A tyrosine on a helix gives this site its character: a broad aromatic ring with a polar hydroxyl at its tip, so a binder can both pack on it and hydrogen-bond to it. It belongs to RecU from Weissella, a Holliday junction resolvase, the kind of enzyme that cuts four-way DNA junctions. The binder is a nanobody. The structures and the binding effects here are all computed, not measured; they are plausible, but they remain predictions, and whether any of these designs really binds is unknown.

Target, RecU: MAINYPNGQKFVDPNTPTKSTSQPTNQAKRGMTLEEELNHANAYYLATDRAVIYKKPTPIQIVHVDYPARSAAKITEGYFREASTTDYNGVYNGKYIDFDAKETANKQSFPLKNVHAHQVEHLKRVQAQAGLAFMIIRFTSRQETFAIWADLLIQFGINNRHNVNQFHMLR

Starting nanobody: QVQLQESGGGLVQAGGSLRLSCKASGISIDRADMTWYRQAPGKERELVALINFYGITITVDSVKGRFTISRDNVQNTVYLEMNNLKPEDTAVYYCNAHDVLTRRDYWGQGTQVTVSS

Predicted starting complex, target first:
């Protein structure tokens, strides 16, 4: 059929998209988690100069550090902290984006108790600066993924709703 | 075994509206960049609108404000709402799926849109 010469060549992508890693063996057969898919998509967008999006570092409260050498600090005790903001941020098409990612075993609704108030407050601040603020939700029973804009999350919190139904989410 | 089937094209007068659909099977559109391209006779195929893995959309300047891309992950279908159509929008419109995980491209057969003046 029709040959698509703008397929990728116009976006300056080389024809060897596999980056010297052979990691994707078996992934299609076991199913990927949402985080694994996001990491893959973020890497793809970075490699093709379409977006710069990273997962933020895992927050750790450092309790004790040894300095056995000037340049060799060793964390000897720490514990995980709850994140104060969302897990992901970056730039796509000139727009700042900021989002969290959640999975649920529920079939059609996502419980709002699983969204921390400080994350909602962070998304409000991003939105006030004209950033794209949202949450990605994977319904694992059918592997269906949706987005919900921060303003809808805020509206549901104001109205004391306990759940967000997938019919209110972006697809 | 991935298939994309466009529909909704046709003949319309200038200023009119059409809604194109691209039904996908064998691929989940929420794991792909979904793009509408168009090709007028004697011209190169050009990008019109894209909806990416996260659901963020891009529309080229020539159709901005007139065309809207959207998707329905439950129906596994991508749409192009075309309003205020102009004769220069006349083209075959193609749906493309770029699977972000496998880096493979899939194409539909195209649907003709003809805008009469």
């Amino acid at each position: 059929m029709a040959i698509n010469y703008p397929n990728g060549q116009k976006f300056v992508d080389p024809n060897t998209p596999t980056k010297s890693t052979s990691q994707p063996t078996n992934q299609a057969k076991r199913g990927m988690t949402l985080e694994e898919e996001l990491n893959h998509a973020n890497a793809y967008y970075l490699a093709t100069d379409r977006a710069v999006i990273y997962k933020k570092p895992t927050p750790i409260q450092i309790v004790h550090v040894d300095y056995p050498a000037r340049s060799a600090a060793k964390i000897t005790e720490g514990y995980f902290r709850e994140a104060s903001t969302t897990d992901y941020n970056g730039v796509y098409n000139g727009k700042y984006i900021d989002f969290d990612a959640k999975e649920t075993a529920n079939k059609q609704s996502f419980p709002l108790k699983n969204v921390h108030a400080h994350q909602v407050e962070h998304l409000k601040r991003v939105q006030a600066q004209a950033g794209l603020a949202f949450m990605i939700i994977r319904f694992t029973s059918r592997q269906e993924t949706f987005a919900i804009w921060a303003d809808l999350l805020i509206q549901f919190g104001i109205n004391n709703r306990h759940n967000v139904n997938q019919f209110h989410m972006l697809r | 075994q991935v298939q994309l089937q466009e529909s909704g094209g046709g003949l319309v007068q200038a200023g009119g509206s059409l809604r194109l659909s691209c039904k996908a099977s064998g691929i989940s559109i929420d794991r792909a960049d979904m793009t509408w391209y168009r090709q007028a006779p004697g011209k190169e195929r050009e990008l019109v609108a894209l909806i990416n893995f996260y659901g963020i959309t891009i529309t080229v300047d020539s159709v901005k404000g007139r065309f809207t891309i959207s998707r329905d992950n439950v129906q596994n279908t991508v749409y192009l709402e075309m309003n205020n159509l102009k004769p220069e929008d006349t083209a075959v419109y193609y749906c493309n799926a770029h699977d972000v995980l496998t880096r493979r491209d899939y194409w539909g057969q195209g649907t003709q849109v003809t805008v009469s003046s």

Numbering runs straight along each chain, not by an antibody scheme. The tyrosine is the target's Tyr45. In the starting model, the binder's Asp33, Phe53 and Tyr54 all touch it. Nearby, the binder's Arg31 pairs with the target's Glu37, and Ile56 reaches a patch formed by Tyr92, Ile97, Leu132 and Phe134.

Each candidate is built from the reference, meaning the best design so far.

## I58T and L101I

The first candidate carries two mutations, I58T in CDR2 and L101I in CDR3. It is superior by the score and becomes the reference. Ile58 packs on the target's Tyr92 and Asn93, while Thr58 only grazes them. Ile101 keeps all three of Leu101's neighbours, Met32, Glu37 and His40. The contacts show no clear gain, so the reason stays open, as does each mutation's share.

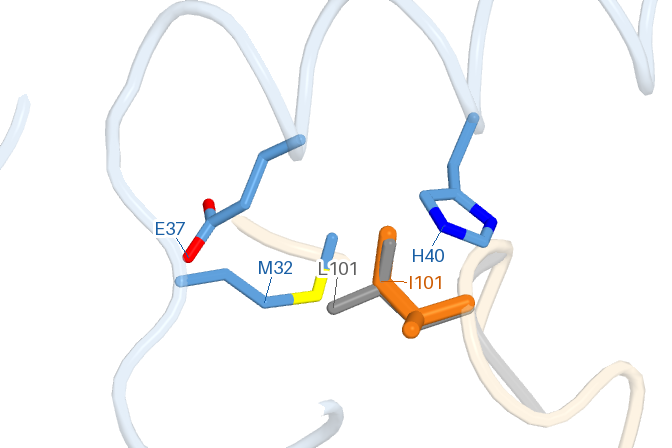
L101I beside the target's Met32, Glu37 and His40, with the old side chain in gray, the new one in orange and the target's residues in blue. Dashes in these pictures mark polar contacts in a single prediction; the text counts only contacts that most of the models share.

## F53Y, Y54F and V100I

Next come F53Y and Y54F, neighbours in CDR2, with V100I in CDR3. Together they are predicted to boost binding, and the candidate becomes the reference. Tyr53 keeps the contacts of Phe53 and adds a hydrogen bond to the target's Glu37. Phe54 gives up Tyr54's hydrogen bond to Asn42 but now also touches Ile97 and Ile136, beside Ile53, Phe99 and Phe134. Ile100 still packs on Ala41 and Tyr44. Probably the hydroxyl suits position 53, near an acid, better than position 54, among greasy side chains, though the three mutations are not separated.

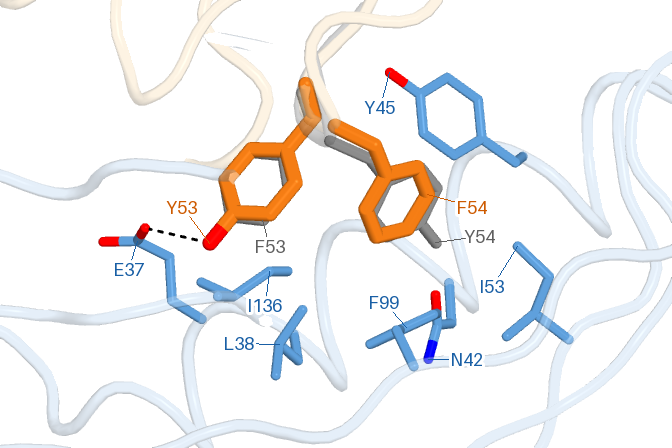
F53Y and Y54F beside the target's Glu37, Leu38, Asn42, Tyr45, Ile53, Phe99 and Ile136.

## D105E

This candidate has one mutation, D105E, late in CDR3. It is superior by the score and is carried forward as the reference. Neither Asp105 nor Glu105 touches the target, and the charge is the same; only the length differs. Elsewhere, the binder's Asp33 now packs on Tyr44 and Asn52 on Tyr45, while Asp30 loses a hydrogen bond to the backbone of Thr145 and Arg31 loses one to Gln143. These mixed shifts do not explain the gain.

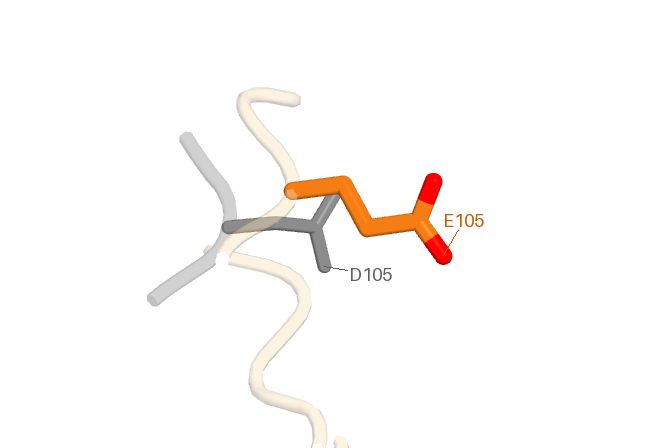
D105E in CDR3, with no target residue close enough to be drawn.

## T57E and R103V

T57E in CDR2 is paired with R103V in CDR3. The pair is predicted to diminish binding, so the reference stays. Position 57 has no steady contact before or after. Val103 still packs on the target's Tyr44, as Arg103 does, but it is shorter and uncharged. Meanwhile Asp33 loses its hydrogen bond and its packing on Tyr44, which may be part of the cost. Which mutation is responsible cannot be told.

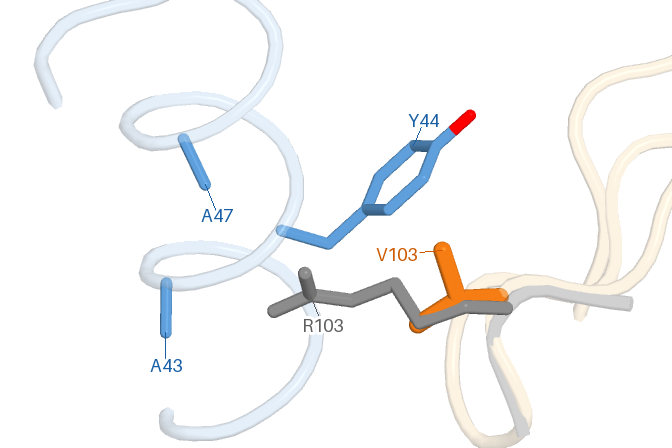
R103V beside the target's Ala43, Tyr44 and Ala47.

## T102H

T102H, in CDR3, is tested alone. It is inferior by the score, and the reference is kept. Neither Thr102 nor His102 makes a steady contact with the target. The visible changes are elsewhere: Asp33 again lets go of Tyr44, Asn52 no longer packs on Tyr45, and Ile56 gains Phe134. The larger ring may disturb the loop indirectly, but the contacts don't prove it.

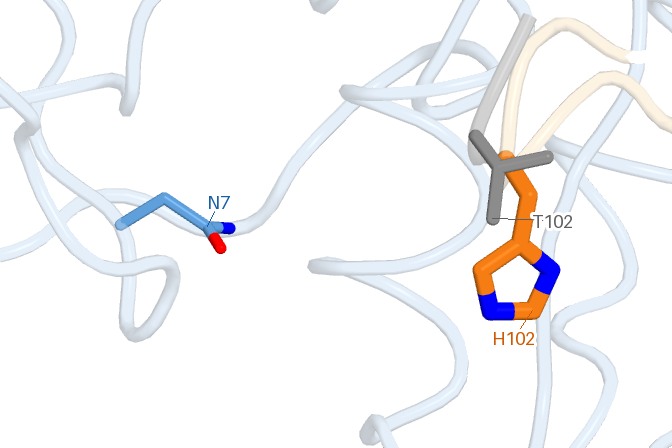
T102H in CDR3, with the target's Asn7 drawn.

## D30E, I56P and R104K

Three mutations arrive together: D30E in CDR1, I56P in CDR2 and R104K in CDR3. The candidate is far inferior by the score, and the reference stands. In the reference, Asp30 only brushes Thr145, Arg104 touches nothing steadily, and Ile56 packs on the target's Tyr92 and Leu132. The model finds no trustworthy placement for the candidate, so there are no new contacts to compare. Proline's rigid backbone may not suit this loop, but the blame can't be assigned.

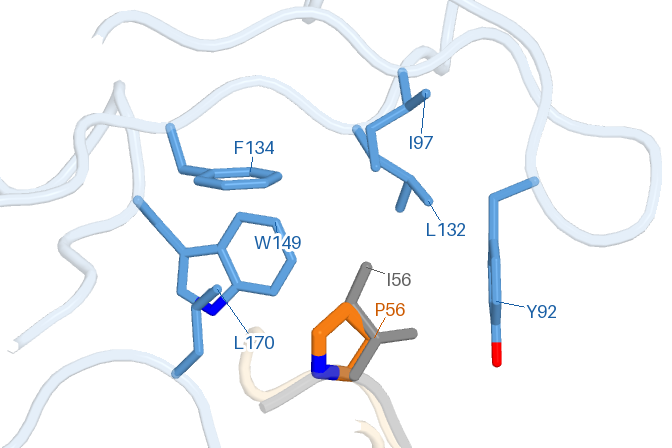
I56P, laid onto the earlier design's pose, near the target's Tyr92, Ile97, Leu132, Phe134, Trp149 and Leu170.

## Y53L and G55W

Both mutations here are in CDR2: Y53L and G55W. The pair is predicted to diminish binding greatly, and the reference remains. Tyr53 hydrogen-bonds to the target's Glu37 and packs on Glu37, Leu38, Ala41 and Tyr45; Gly55 has no steady contact. Leucine cannot supply the hydroxyl, and tryptophan puts a very large side chain where there was none. Either could hurt, and without a dependable pose the two can't be told apart.

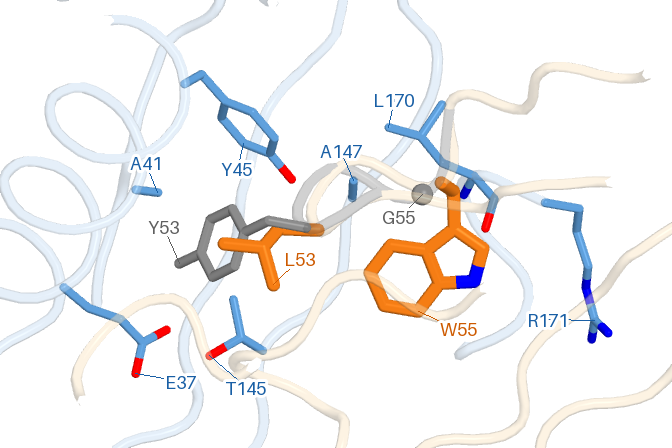
Y53L and G55W, laid onto the earlier design's pose, near the target's Glu37, Ala41, Tyr45, Thr145, Ala147, Leu170 and Arg171.

## R31M

R31M, in CDR1, is a single mutation, so its result is easier to read. It is far inferior by the score, and the reference doesn't change. Arg31 forms a salt bridge with the target's Glu37, despite lying near the like-charged Arg138. Methionine has no charge, so it cannot make that salt bridge, and this is the likely reason. The predicted complex itself becomes unreliable.

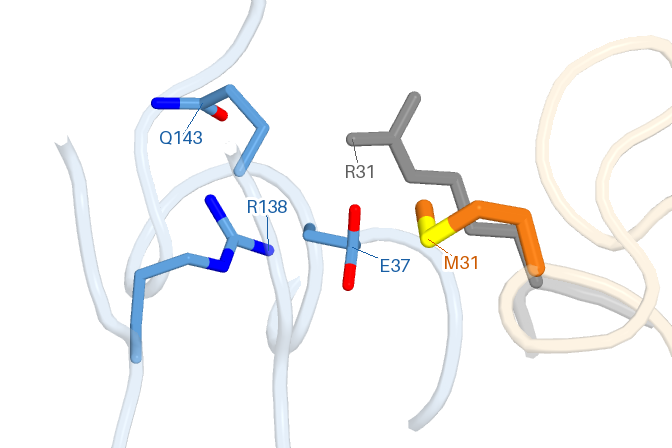
R31M, laid onto the earlier design's pose, near the target's Glu37, Arg138 and Gln143.

## N52D and R104L

N52D in CDR2 comes with R104L in CDR3. Binding is predicted to diminish greatly, and the reference holds. Asn52 packs on the target's Tyr45 and Tyr92 and hydrogen-bonds to Tyr92, whereas Arg104 has no steady contact. The first mutation adds a negative charge and the second removes a positive one. No settled pose shows what follows, so the cause stays open.

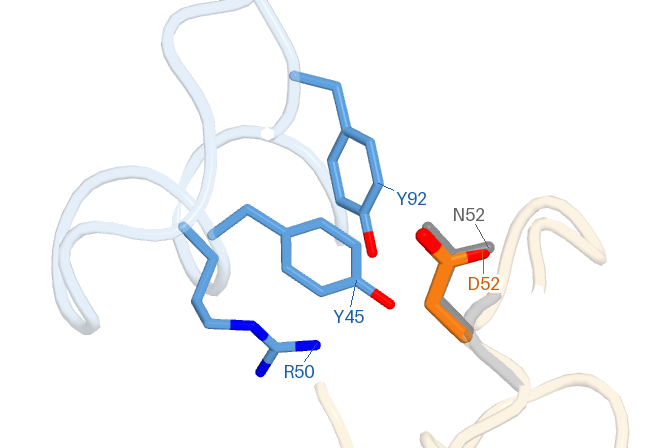
N52D, laid onto the earlier design's pose, near the target's Tyr45, Arg50 and Tyr92.

## I56V and R104W

I56V, in CDR2, is a gentle change; R104W, in CDR3, is a drastic one. The candidate is far inferior by the score, and the reference carries on. Ile56 packs on the target's Tyr92 and Leu132, and valine is slightly smaller, so it may fill that space less well. But tryptophan arrives at the same time, and the model offers no firm pose to separate them.

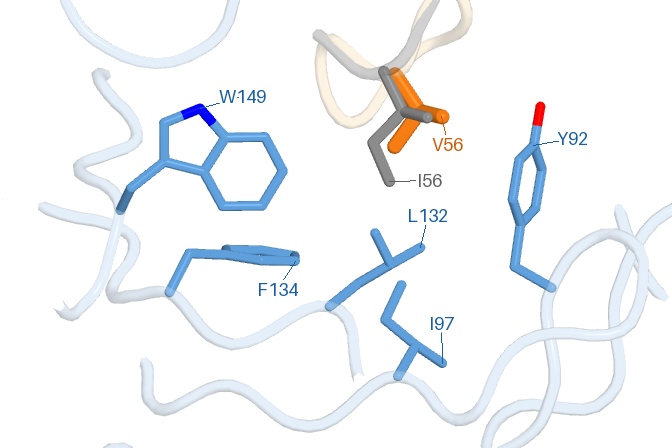
I56V, laid onto the earlier design's pose, near the target's Tyr92, Ile97, Leu132, Phe134 and Trp149.

## Y53L and I56L

Now two CDR2 positions become leucine, Y53L and I56L. The candidate is predicted to bind much more weakly, and the reference stays in place. This time the contacts are readable, although the pose shifts. Leu53 keeps Ala41, Tyr45 and the backbone hydrogen bond to Tyr45, but loses Glu37 and Leu38. Leu56 keeps Tyr92 and swaps Leu132 for Ile97 and Trp149. The missing hydrogen bond to Glu37 is a plausible cost, though the mutations aren't isolated.

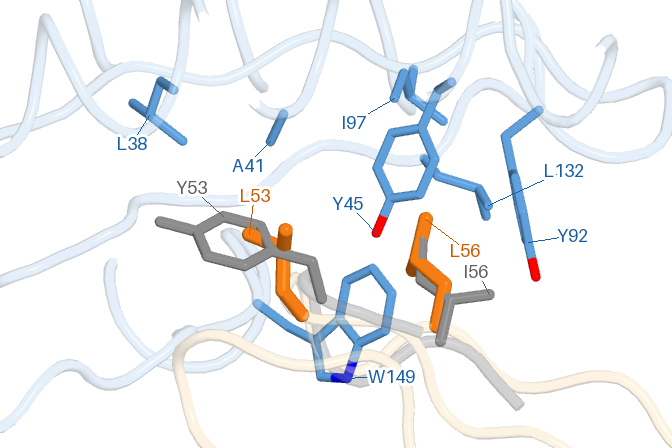
Y53L and I56L beside the target's Leu38, Ala41, Tyr45, Tyr92, Ile97, Leu132 and Trp149.

## I101S and T102A

I101S and T102A sit side by side in CDR3. The pair is far inferior by the score, so the reference is unchanged. Ile101 packs on the target's Met32 and His40; Ser101, small and polar, scarcely reaches them. Position 102 has no steady contact either way. Lost greasy packing is the likeliest reason, but T102A may contribute.

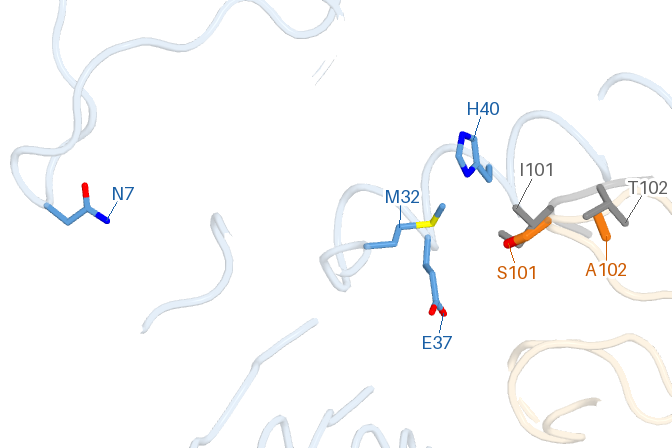
I101S and T102A near the target's Asn7, Met32, Glu37 and His40.

## Y53M

Y53M tests position 53 on its own. It is predicted to diminish binding greatly, and the reference remains. Met53 keeps the target's Ala41 and Tyr45, along with the backbone hydrogen bond to Tyr45. It loses the hydrogen bond to Glu37 and the packing on Glu37 and Leu38, as leucine does. Methionine has neither an aromatic ring nor a hydroxyl, which probably explains much of the drop.

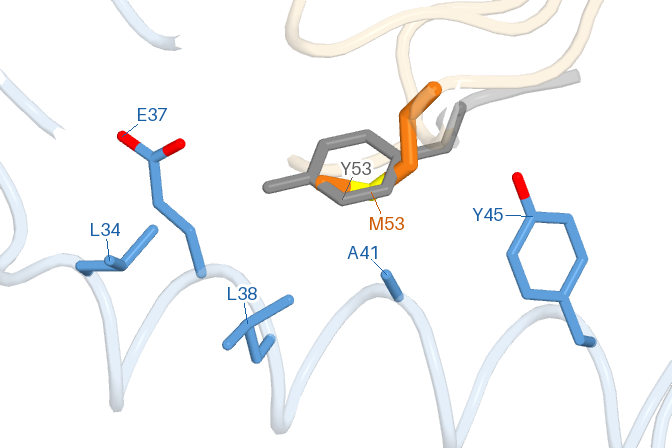
Y53M beside the target's Leu34, Glu37, Leu38, Ala41 and Tyr45.

## I56S and R104K

This candidate combines I56S in CDR2 with R104K in CDR3. It is far inferior by the score, and the reference is retained. Ile56 has a greasy side chain against the target's Tyr92 and Leu132; serine is smaller and polar, a poor match there. Lysine keeps the positive charge at 104, where no steady contact exists. Position 56 looks the likelier culprit, yet the pose is too uncertain to settle it.

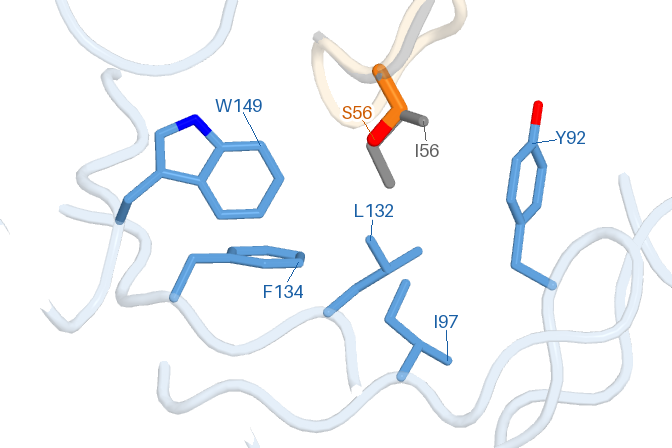
I56S, laid onto the earlier design's pose, near the target's Tyr92, Ile97, Leu132, Phe134 and Trp149.

## R31Q, D33I and I101N

Three contact residues change at once: R31Q and D33I in CDR1, and I101N in CDR3. Predicted binding falls greatly, and the reference is kept. Arg31 pairs with the target's Glu37, Asp33 pairs with Arg50 and hydrogen-bonds to Tyr44 and Tyr45, and Ile101 packs on Met32 and His40. Neither glutamine nor isoleucine has a charge, so both salt bridges become impossible. That probably matters, but the shares are unknown.

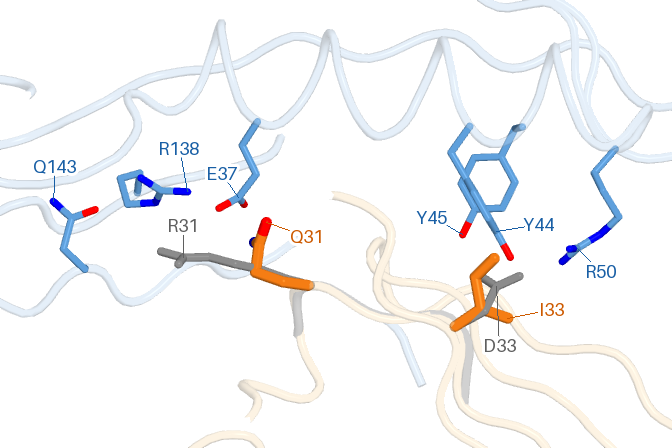
R31Q and D33I, laid onto the earlier design's pose, near the target's Glu37, Tyr44, Tyr45, Arg50, Arg138 and Gln143.

## R31Y, D33E and R104E

R31Y and D33E in CDR1 join R104E in CDR3. The candidate is inferior by the score, though not drastically, and the reference stays. Tyr31 packs on the target's Lys29 and Glu37 but cannot form the salt bridge. Glu33 keeps Tyr45 and the salt bridge with Arg50, yet loses Tyr44. The binder's His98 also drops its hydrogen bond to Tyr44 as the pose shifts. The lost polar links may account for the decline.

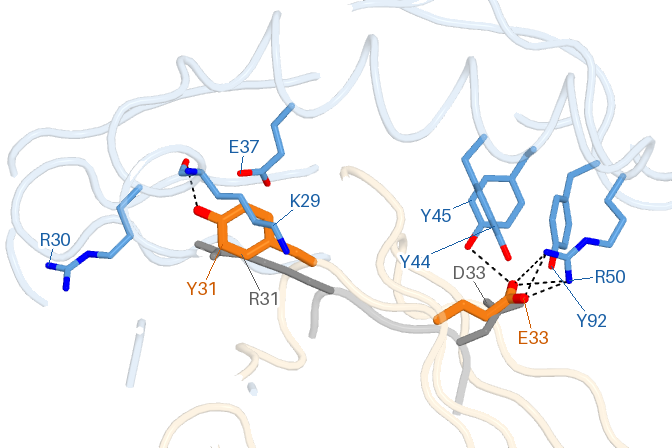
R31Y and D33E beside the target's Lys29, Arg30, Glu37, Tyr44, Tyr45, Arg50 and Tyr92.

## D33E, L50F and I101D

D33E returns, with L50F in CDR2 and I101D in CDR3. The candidate is far inferior by the score, and the reference is not replaced. The binder's Leu50 merely skims the target's Arg50 and Tyr92, while Ile101 packs on Met32 and His40. Aspartate places a charge where a greasy side chain sat, a likely penalty. With no reliable pose, the other two can't be cleared.

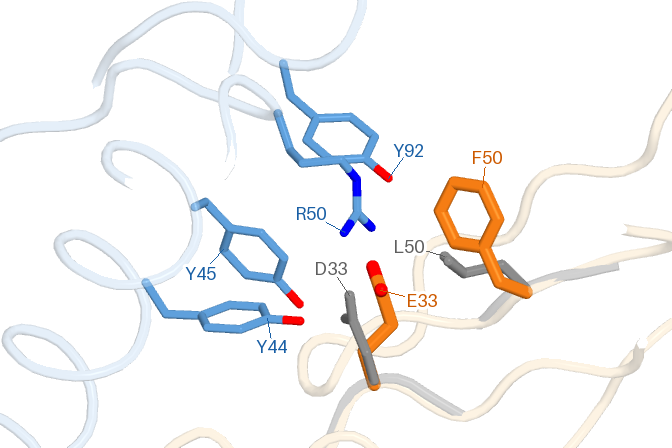
D33E and L50F, laid onto the earlier design's pose, near the target's Tyr44, Tyr45, Arg50 and Tyr92.

## What this target wants

The overall best is the D105E candidate, which also carries I58T, L101I, F53Y, Y54F and V100I. It is far superior to the start by the score.

Final nanobody: QVQLQESGGGLVQAGGSLRLSCKASGISIDRADMTWYRQAPGKERELVALINYFGITTTVDSVKGRFTISRDNVQNTVYLEMNNLKPEDTAVYYCNAHDIITRREYWGQGTQVTVSS

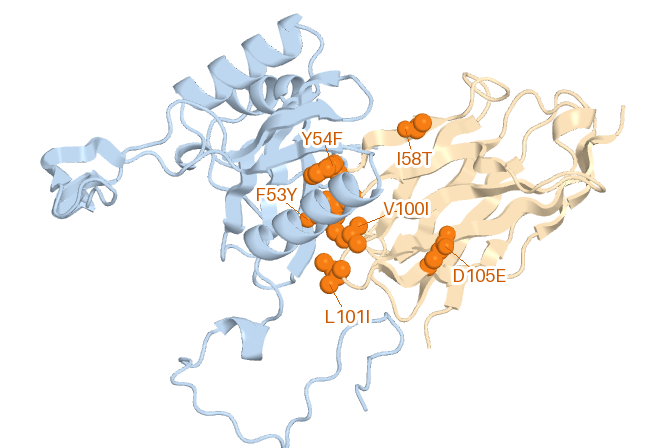
The whole final complex, with the target in pale blue, the binder in pale orange and the side chains that differ from the start as orange spheres.

The predictions favor a binder that answers the target's helix with charge and aromatics, and its strands with greasy side chains. At 31, keep arginine for Glu37; methionine alone is costly, and no uncharged replacement does well. At 33, aspartate serves Arg50, Tyr44 and Tyr45; glutamate and isoleucine appear only in losing combinations. At 53, tyrosine is favored: methionine fails alone, and leucine fails in company. Phenylalanine at 54 suits the greasy pocket, though its gain comes in a group.

At 56, isoleucine is the safe choice beside Tyr92 and Leu132. Proline, valine, leucine and serine all fare far worse, but always with a partner mutation. At 101, isoleucine suits Met32 and His40, and the polar or charged replacements all sit in poor candidates. Asn52, His98, Ile100 and Arg103 complete the contact surface, with less evidence about alternatives.

Residues that don't touch the target still deserve care. T102H lowers the predicted binding and D105E raises it, each alone and neither with a contact to explain it. Arg104 is best left alone for now, since every change there comes with others and none succeeds.